User: The target is a putative nickel-responsive regulator from bacteria.

Target sequence: MSELVRFSVAMPEDLMDELDRYTARRGIAKNRSEAIRDLVRGALIEEEVEDPESSIFGTLTMVFNHHSNDLRDKLDAIQHEHVDEIVSTVHVHLDEENCLEVVLMRGQSKVIRSIADALLGTKGVLHGKLVVTTTDAAQMHSHGHTHGHEHGEHAHTH

Starting minibinder: GLSEEEKRARLDAEVQQIYEIVENEFKPFARGVLEAEGAITDPAALEAEIQRLARQKMAEVKAQVEALIQ

A model of the two together, with the target as the first chain:
Amino acid sequence: MSELVRFSVAMPEDLMDELDRYTARRGIAKNRSEAIRDLVRGALIEEEVEDPESSIFGTLTMVFNHHSNDLRDKLDAIQHEHVDEIVSTVHVHLDEENCLEVVLMRGQSKVIRSIADALLGTKGVLHGKLVVTTTDAAQMHSHGHTHGHEHGEHAHTH
Amino acid sequence: GLSEEEKRARLDAEVQQIYEIVENEFKPFARGVLEAEGAITDPAALEAEIQRLARQKMAEVKAQVEALIQ
Repeated sequence: MSELVRFSVAMPEDLMDELDRYTARRGIAKNRSEAIRDLVRGALIEEEVEDPESSIFGTLTMVFNHHSNDLRDKLDAIQHEHVDEIVSTVHVHLDEENCLEVVLMRGQSKVIRSIADALLGTKGVLHGKLVVTTTDAAQMHSHGHTHGHEHGEHAHTH
Repeated sequence: GLSEEEKRARLDAEVQQIYEIVENEFKPFARGVLEAEGAITDPAALEAEIQRLARQKMAEVKAQVEALIQ
């Protein structure tokens, strides 16, 4: 059932250096493959725990080259499709060539994450990250730690 | 031409504007969620919780933005 699949990826050298340092710190991951599997597993578990219909406030940051007119048009089209969720967009010039754009969003987690994926997945976006916040911080703590047969209660009740 | 000091000062000012906008939009969201939950009925306690959540959110946003501009 859990057969291994081989694939190749191209990654920036500095990111690979960071991964190698992460691998060394963990001590239990013997190689890049184990480290990558751990990171992927962690990300998938974190996404599974969050309620996709919960109301969230999202802050999406993106860095891109502002000389690309095609990129701006694509980003604008996506944002125009989601005017109900997009509260504000703030544009900052980082330098002569690069812009930081911050998109503030409010709505259901599944919708906000879908919008962020569409924006971040646009070719030409150099860096980006969605930071989400709910008022239910306990959900992130309890579900992330109990994959066994535990129910709701844990040692760190607030 | 702006000098390096002037470019940094402009960037800092624009970044501060981001933080102000985020905080101003986050507080109404937090209030709405807390009021819908109904667990905090004392107005002063409600305001205190909104401020606490806002401080936490702003710390997260500042860390995110600072990582991108360094």

All structures and binding effects discussed here come from computer prediction, not from laboratory measurement.

The first step changes binder Val65, which grazes target Thr61 and Leu100, to Gln. Is that bad news for binding?

Reply: Yes, predicted binding suffers badly, so the starting design remains the template, the design each change builds on. Gln65 only brushes target Leu100 and Val102, and the binder shifts, trading several contacts along its first helix. A polar amide probably suits these nonpolar neighbours poorly.

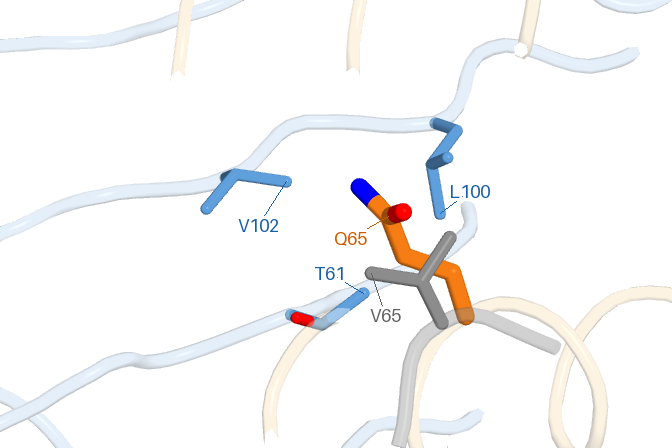
Val65 to Gln, with the old side chain gray, the new one orange, and target Thr61, Leu100 and Val102 blue. These views use one predicted model apiece and draw its polar contacts as dashes; the description keeps to bonds found in a majority of the models.

User: Binder Ala30 grazes target Thr135, while Gln64 rests on target Thr61 and Val131 and hydrogen-bonds to Thr61 and the Lys129 backbone. How would you classify the effect of Ala30 to Leu with Gln64 to Ile?

Reply: Predicted binding is greatly decreased, and the template stays. The variant cannot be placed reliably, so its contacts are unknown. Isoleucine cannot make glutamine's side-chain hydrogen bonds, but either change could be responsible.

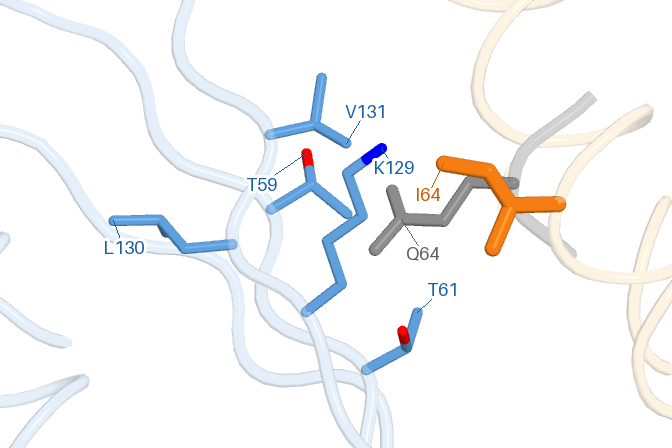
Gln64 to Ile, laid onto the earlier pose, beside target Thr61, Lys129 and Val131.

User: Binder Phe29 lies against target Ser55, Ile56, Phe57 and Arg106. Does the Phe29 to Leu variant bind less or more avidly than the template?

Reply: Far less avidly in the prediction, so it is dropped. Leu29 keeps target Phe57 and Arg106 but swaps Ser55 and Ile56 for Val87 and Leu104, and the binder moves. This patch seems to prefer a broad aromatic ring.

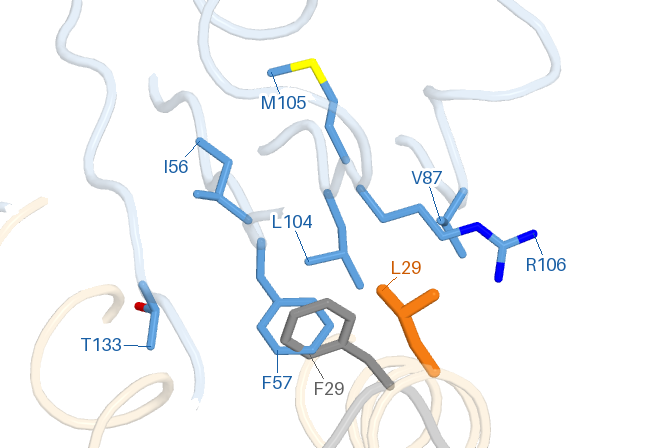
Phe29 to Leu, with target Ile56, Phe57, Val87, Leu104 and Arg106.

User: Binder Glu60 hydrogen-bonds to target Thr133, and Val65 brushes target Thr61 and Leu100. Does Glu60 to Leu with Val65 to Ala favour or disfavour binding?

Reply: It disfavours modelled binding, and neither is kept. The pose shifts, with Leu60 just grazing target Val131 and Ala65 target Thr61. The lost hydrogen bond, the smaller side chain at 65, or both may be the cost.

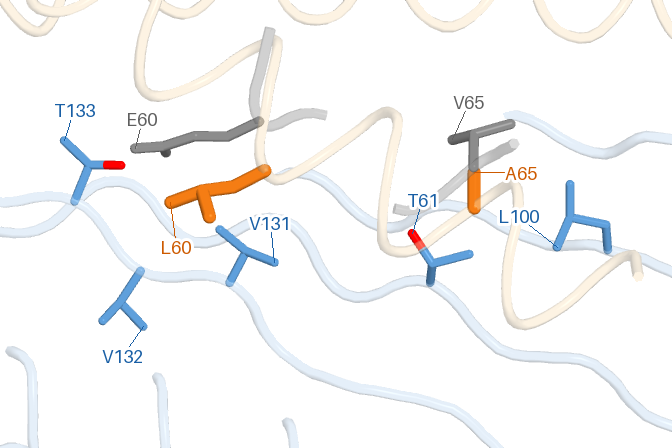
Glu60 to Leu and Val65 to Ala, with target Thr61, Leu100, Val131 and Thr133.

User: Binder Ile18 sits on target Val90, Val92 and Val102, and Gln64 bonds to target Thr61 and the Lys129 backbone. Is Ile18 to Met with Gln64 to Leu an upgrade or a downgrade?

Reply: A large predicted downgrade, so the template stands. No dependable pose emerges. This is the second such result involving a nonpolar residue at 64, though neither step isolates that position.

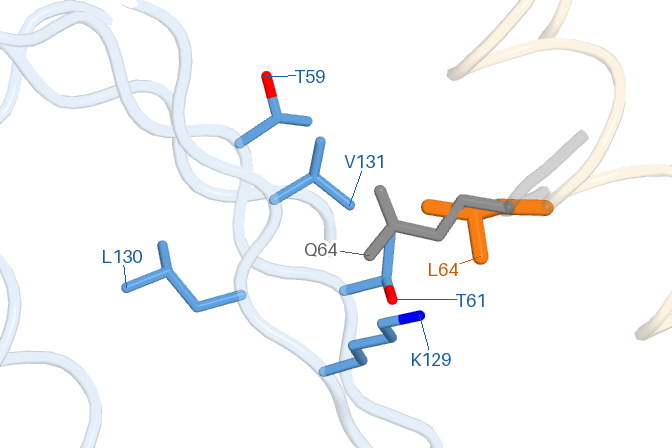
Gln64 to Leu, laid onto the earlier pose, near target Thr61, Lys129 and Val131.

User: Back to binder Phe29, on target Ser55, Ile56, Phe57 and Arg106. Is Phe29 to Tyr bad news?

Reply: No, it's neutral news: predicted binding is about the same, and the template keeps Phe. Tyr29 still covers target Ile56, Phe57 and Arg106 and hydrogen-bonds to the Ser55 backbone. The ring apparently matters more than the added hydroxyl.

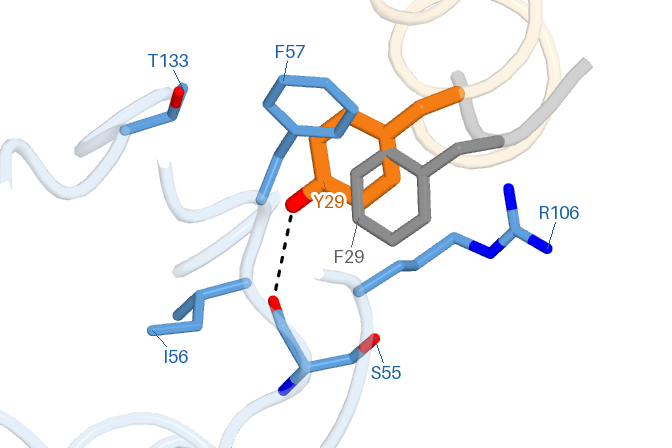
Phe29 to Tyr, with target Ser55, Ile56, Phe57 and Arg106.

User: Binder Leu53 touches target Thr135, and Phe29 covers that patch around target Phe57. Classify the effect of Phe29 to Ile with Leu53 to Ile.

Reply: Computed binding is sharply decreased, and both are discarded. There is no trustworthy pose to read. Losing the ring is a plausible cause, given the result with Leu29, but the change at 53 may contribute.

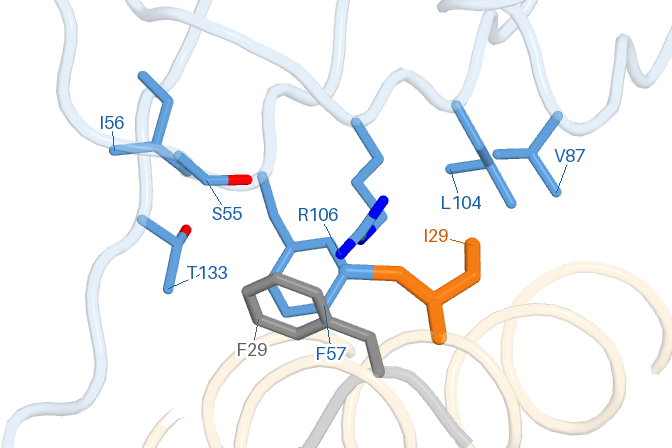
Phe29 to Ile, with target Ser55, Ile56, Phe57 and Arg106.

User: Binder Glu25 lies on target Phe57, Val87 and Leu104, and Glu60 bonds to target Thr133. With Glu25 to Gln and Glu60 to Gln, is binding less or more avid?

Reply: Less avid, as modelled, so both glutamates stay. Gln25 keeps the same partners, while Gln60 leans on target Val131 and loses the Thr133 bond. That loss or the removal of two negative charges could explain it.

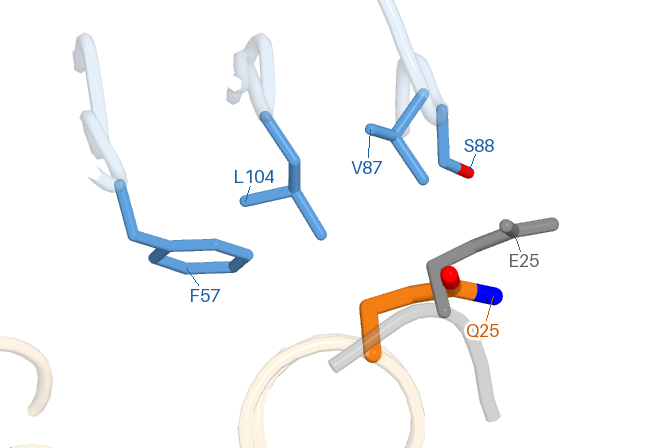
Glu25 to Gln, with target Phe57, Val87 and Leu104.

User: Binder Ile69 rests on target Leu94. Comment on whether Ile69 to Tyr favours binding.

Reply: It disfavours predicted binding and is not carried forward. Tyr69 still rests on target Leu94, so the contacts do not explain the decline.

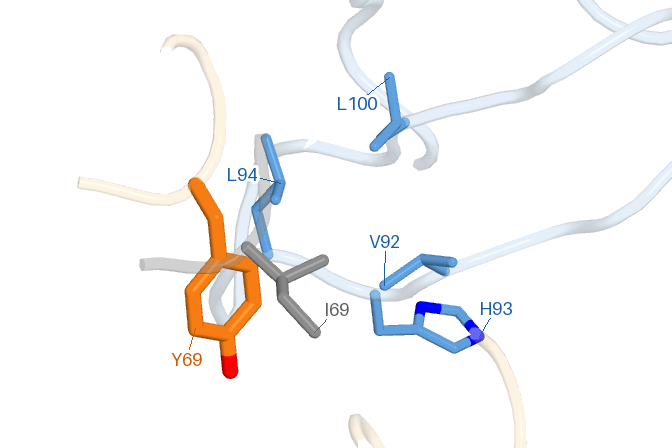
Ile69 to Tyr, with target Val92, Leu94 and Leu100.

User: Binder Ile18 meets target Val90, Val92 and Val102. Is Ile18 to Phe an upgrade or a downgrade?

Reply: A downgrade in computed binding, so Ile stays. Phe18 keeps target Val90 and Val102 but exchanges Val92 for Leu104. A compact, branched side chain may fit these valines better.

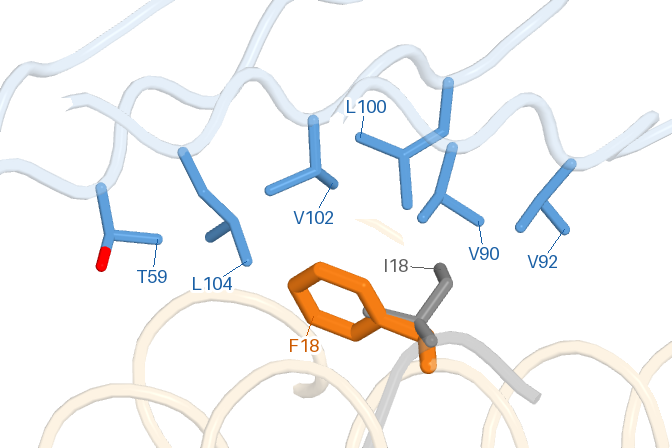
Ile18 to Phe, with target Val90, Val92, Val102 and Leu104.

User: Binder Glu14 leans on target Val92. Frankly, is Glu14 to His bad news?

Reply: Yes, modelled binding suffers, and the template is unchanged. His14 still meets target Val92, and binder Leu68 even gains target Gly128, so the contacts offer no clear reason.

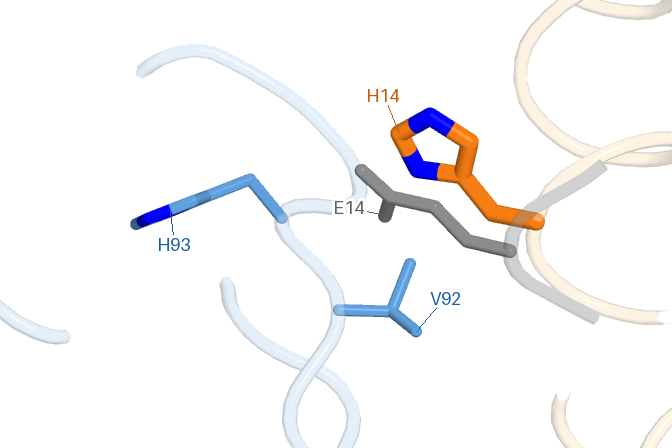
Glu14 to His, with target Val92 and His93.

User: Binder Val33 grazes target Thr135. Binder Lys57 lies against target Phe57 and Thr133 and hydrogen-bonds to Thr59 and Thr133. Classify Val33 to Ser with Lys57 to Phe.

Reply: Predicted binding is increased, and this variant becomes the template. Ser33 makes no lasting contact, while the binder's new Phe57 spreads over target Phe57, Thr59, Val131, Val132 and Thr133. Binder Val22 gains target Thr59. Binder Gln64 now rests on target Lys129 without its two hydrogen bonds, so those appear dispensable here. The ring's broader packing probably helps, although the two changes are not separated.

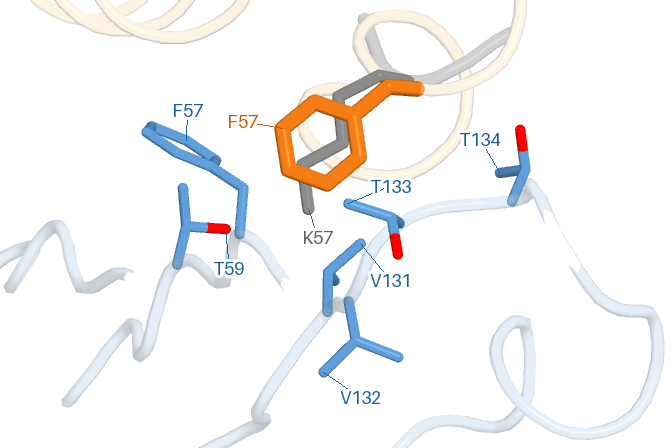
Lys57 to Phe, with target Phe57, Thr59, Val131, Val132 and Thr133.

User: Binder Phe57 now covers target Phe57, Thr59 and Val131 through Thr133. Does the Phe57 to Tyr variant bind less or more avidly than this template?

Reply: More avidly, by prediction, making it the new template. Tyr57 keeps those partners and adds hydrogen bonds to the target's Thr59 side chain and the backbones of Thr59 and Val131, while binder Gln64 lets go of Val131. A hydroxyl can both donate and accept hydrogen bonds, which likely anchors the ring against these strands.

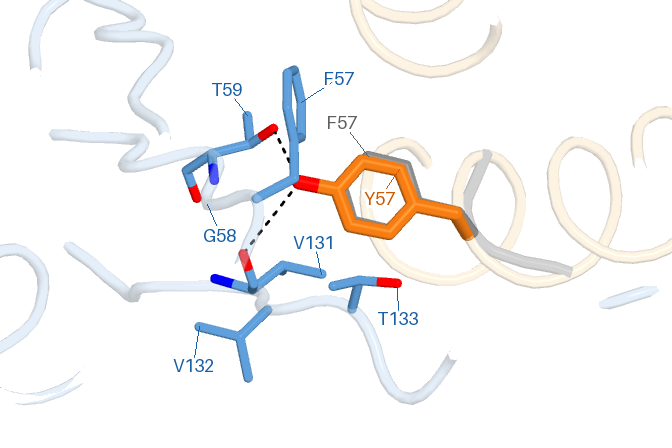
Phe57 to Tyr, with the old binder laid onto the new pose, beside target Phe57, Thr59 and Val131.

User: Binder Glu37 touches target Ala137. Does Glu37 to Gln favour or disfavour binding?

Reply: It does neither in the prediction, so Glu stays. Gln37 only skims target Gln139 and Met140, and binder Gln64 regains target Val131. The charge at 37 seems to matter little.

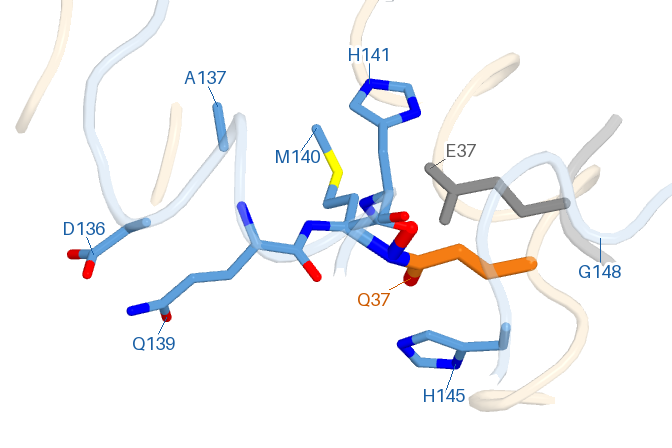
Glu37 to Gln, with target Ala137, Gln139 and Met140.

User: Binder Glu14 contacts target Val92, while Ala63 has no stable partner on the target. Is Glu14 to Ile with Ala63 to Trp an upgrade or a downgrade?

Reply: A steep predicted downgrade, and neither is kept. Ile14 reaches target Val92 and Leu100, and Trp63 finds no steady contact. The binder shifts, pulling its Leu11 off target Leu94 and its Ile18 off target Val90 and Val92. That lost packing may be the cost, but neither change can be singled out.

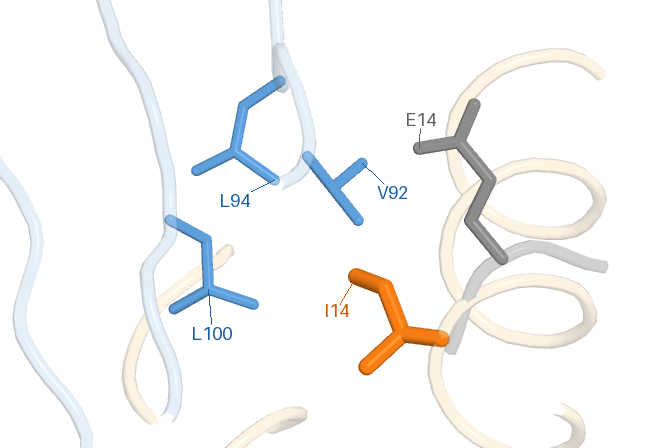
Glu14 to Ile, with the old binder laid onto the new pose, near target Val92, Leu94 and Leu100.

User: Binder Ala39, in a loop, has no steady target contact, and Tyr57 packs around target Phe57 while bonding to Thr59 and Val131. Is Ala39 to Val with Tyr57 to Phe bad news?

Reply: Yes, expected binding suffers, so the template holds. Val39 makes no lasting contact. Binder Phe57 keeps the packing without the hydrogen bonds, the pose shifts, and binder Val61 leaves target Thr59. The earlier direct comparison of Phe and Tyr points to the missing hydroxyl.

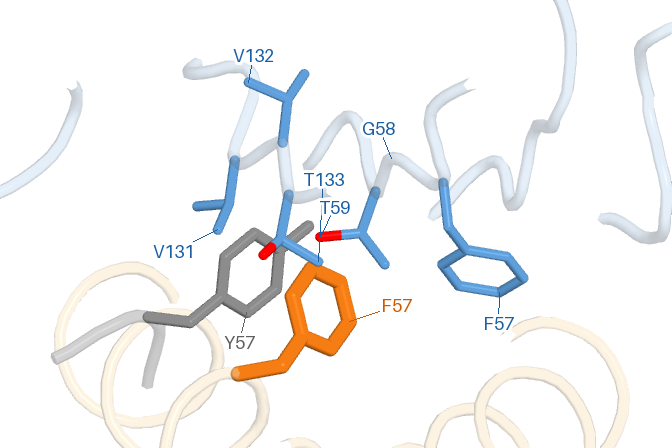
Tyr57 to Phe, with target Phe57, Thr59, Val131 and Thr133.

User: Which design comes out best overall?

Reply: The one carrying Val33 to Ser and Lys57 to Tyr. It is predicted to bind far better than the start, with a confidently modelled interface.

Final sequence: GLSEEEKRARLDAEVQQIYEIVENEFKPFARGSLEAEGAITDPAALEAEIQRLARQYMAEVKAQVEALIQ

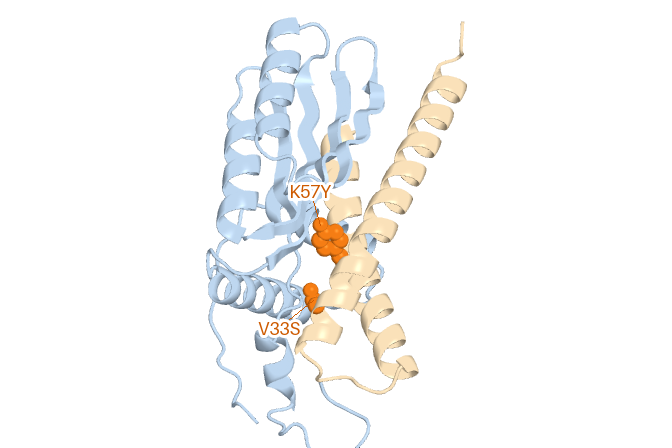
The final complex, with the target pale blue, the binder pale orange, and the side chains that differ from the start as orange spheres.

User: What does this target want from a binder?

Reply: The predictions favour two helices laying mostly nonpolar side chains across the target's strands, with two aromatic anchors. At binder position 57, tyrosine does best of those tried, combining broad packing with hydrogen bonds to target Thr59 and Val131. At binder position 29, Phe or Tyr suits the patch around target Ile56, Phe57 and Arg106.

They also favour keeping binder Ile18 on the target's valines, Ile69 on target Leu94, Glu14 beside target Val92, and a nonpolar Val at 65. Binder Leu11, Ile21, Val22, Phe26, Val61 and Leu68 supply further packing, though no step varies them.

The single changes to avoid, on these predictions, are Leu at 29, Gln at 65, His at 14, Phe at 18 and Tyr at 69. Replacing binder Glu25, Glu60 or Gln64 also looks risky, but that evidence comes only from paired changes.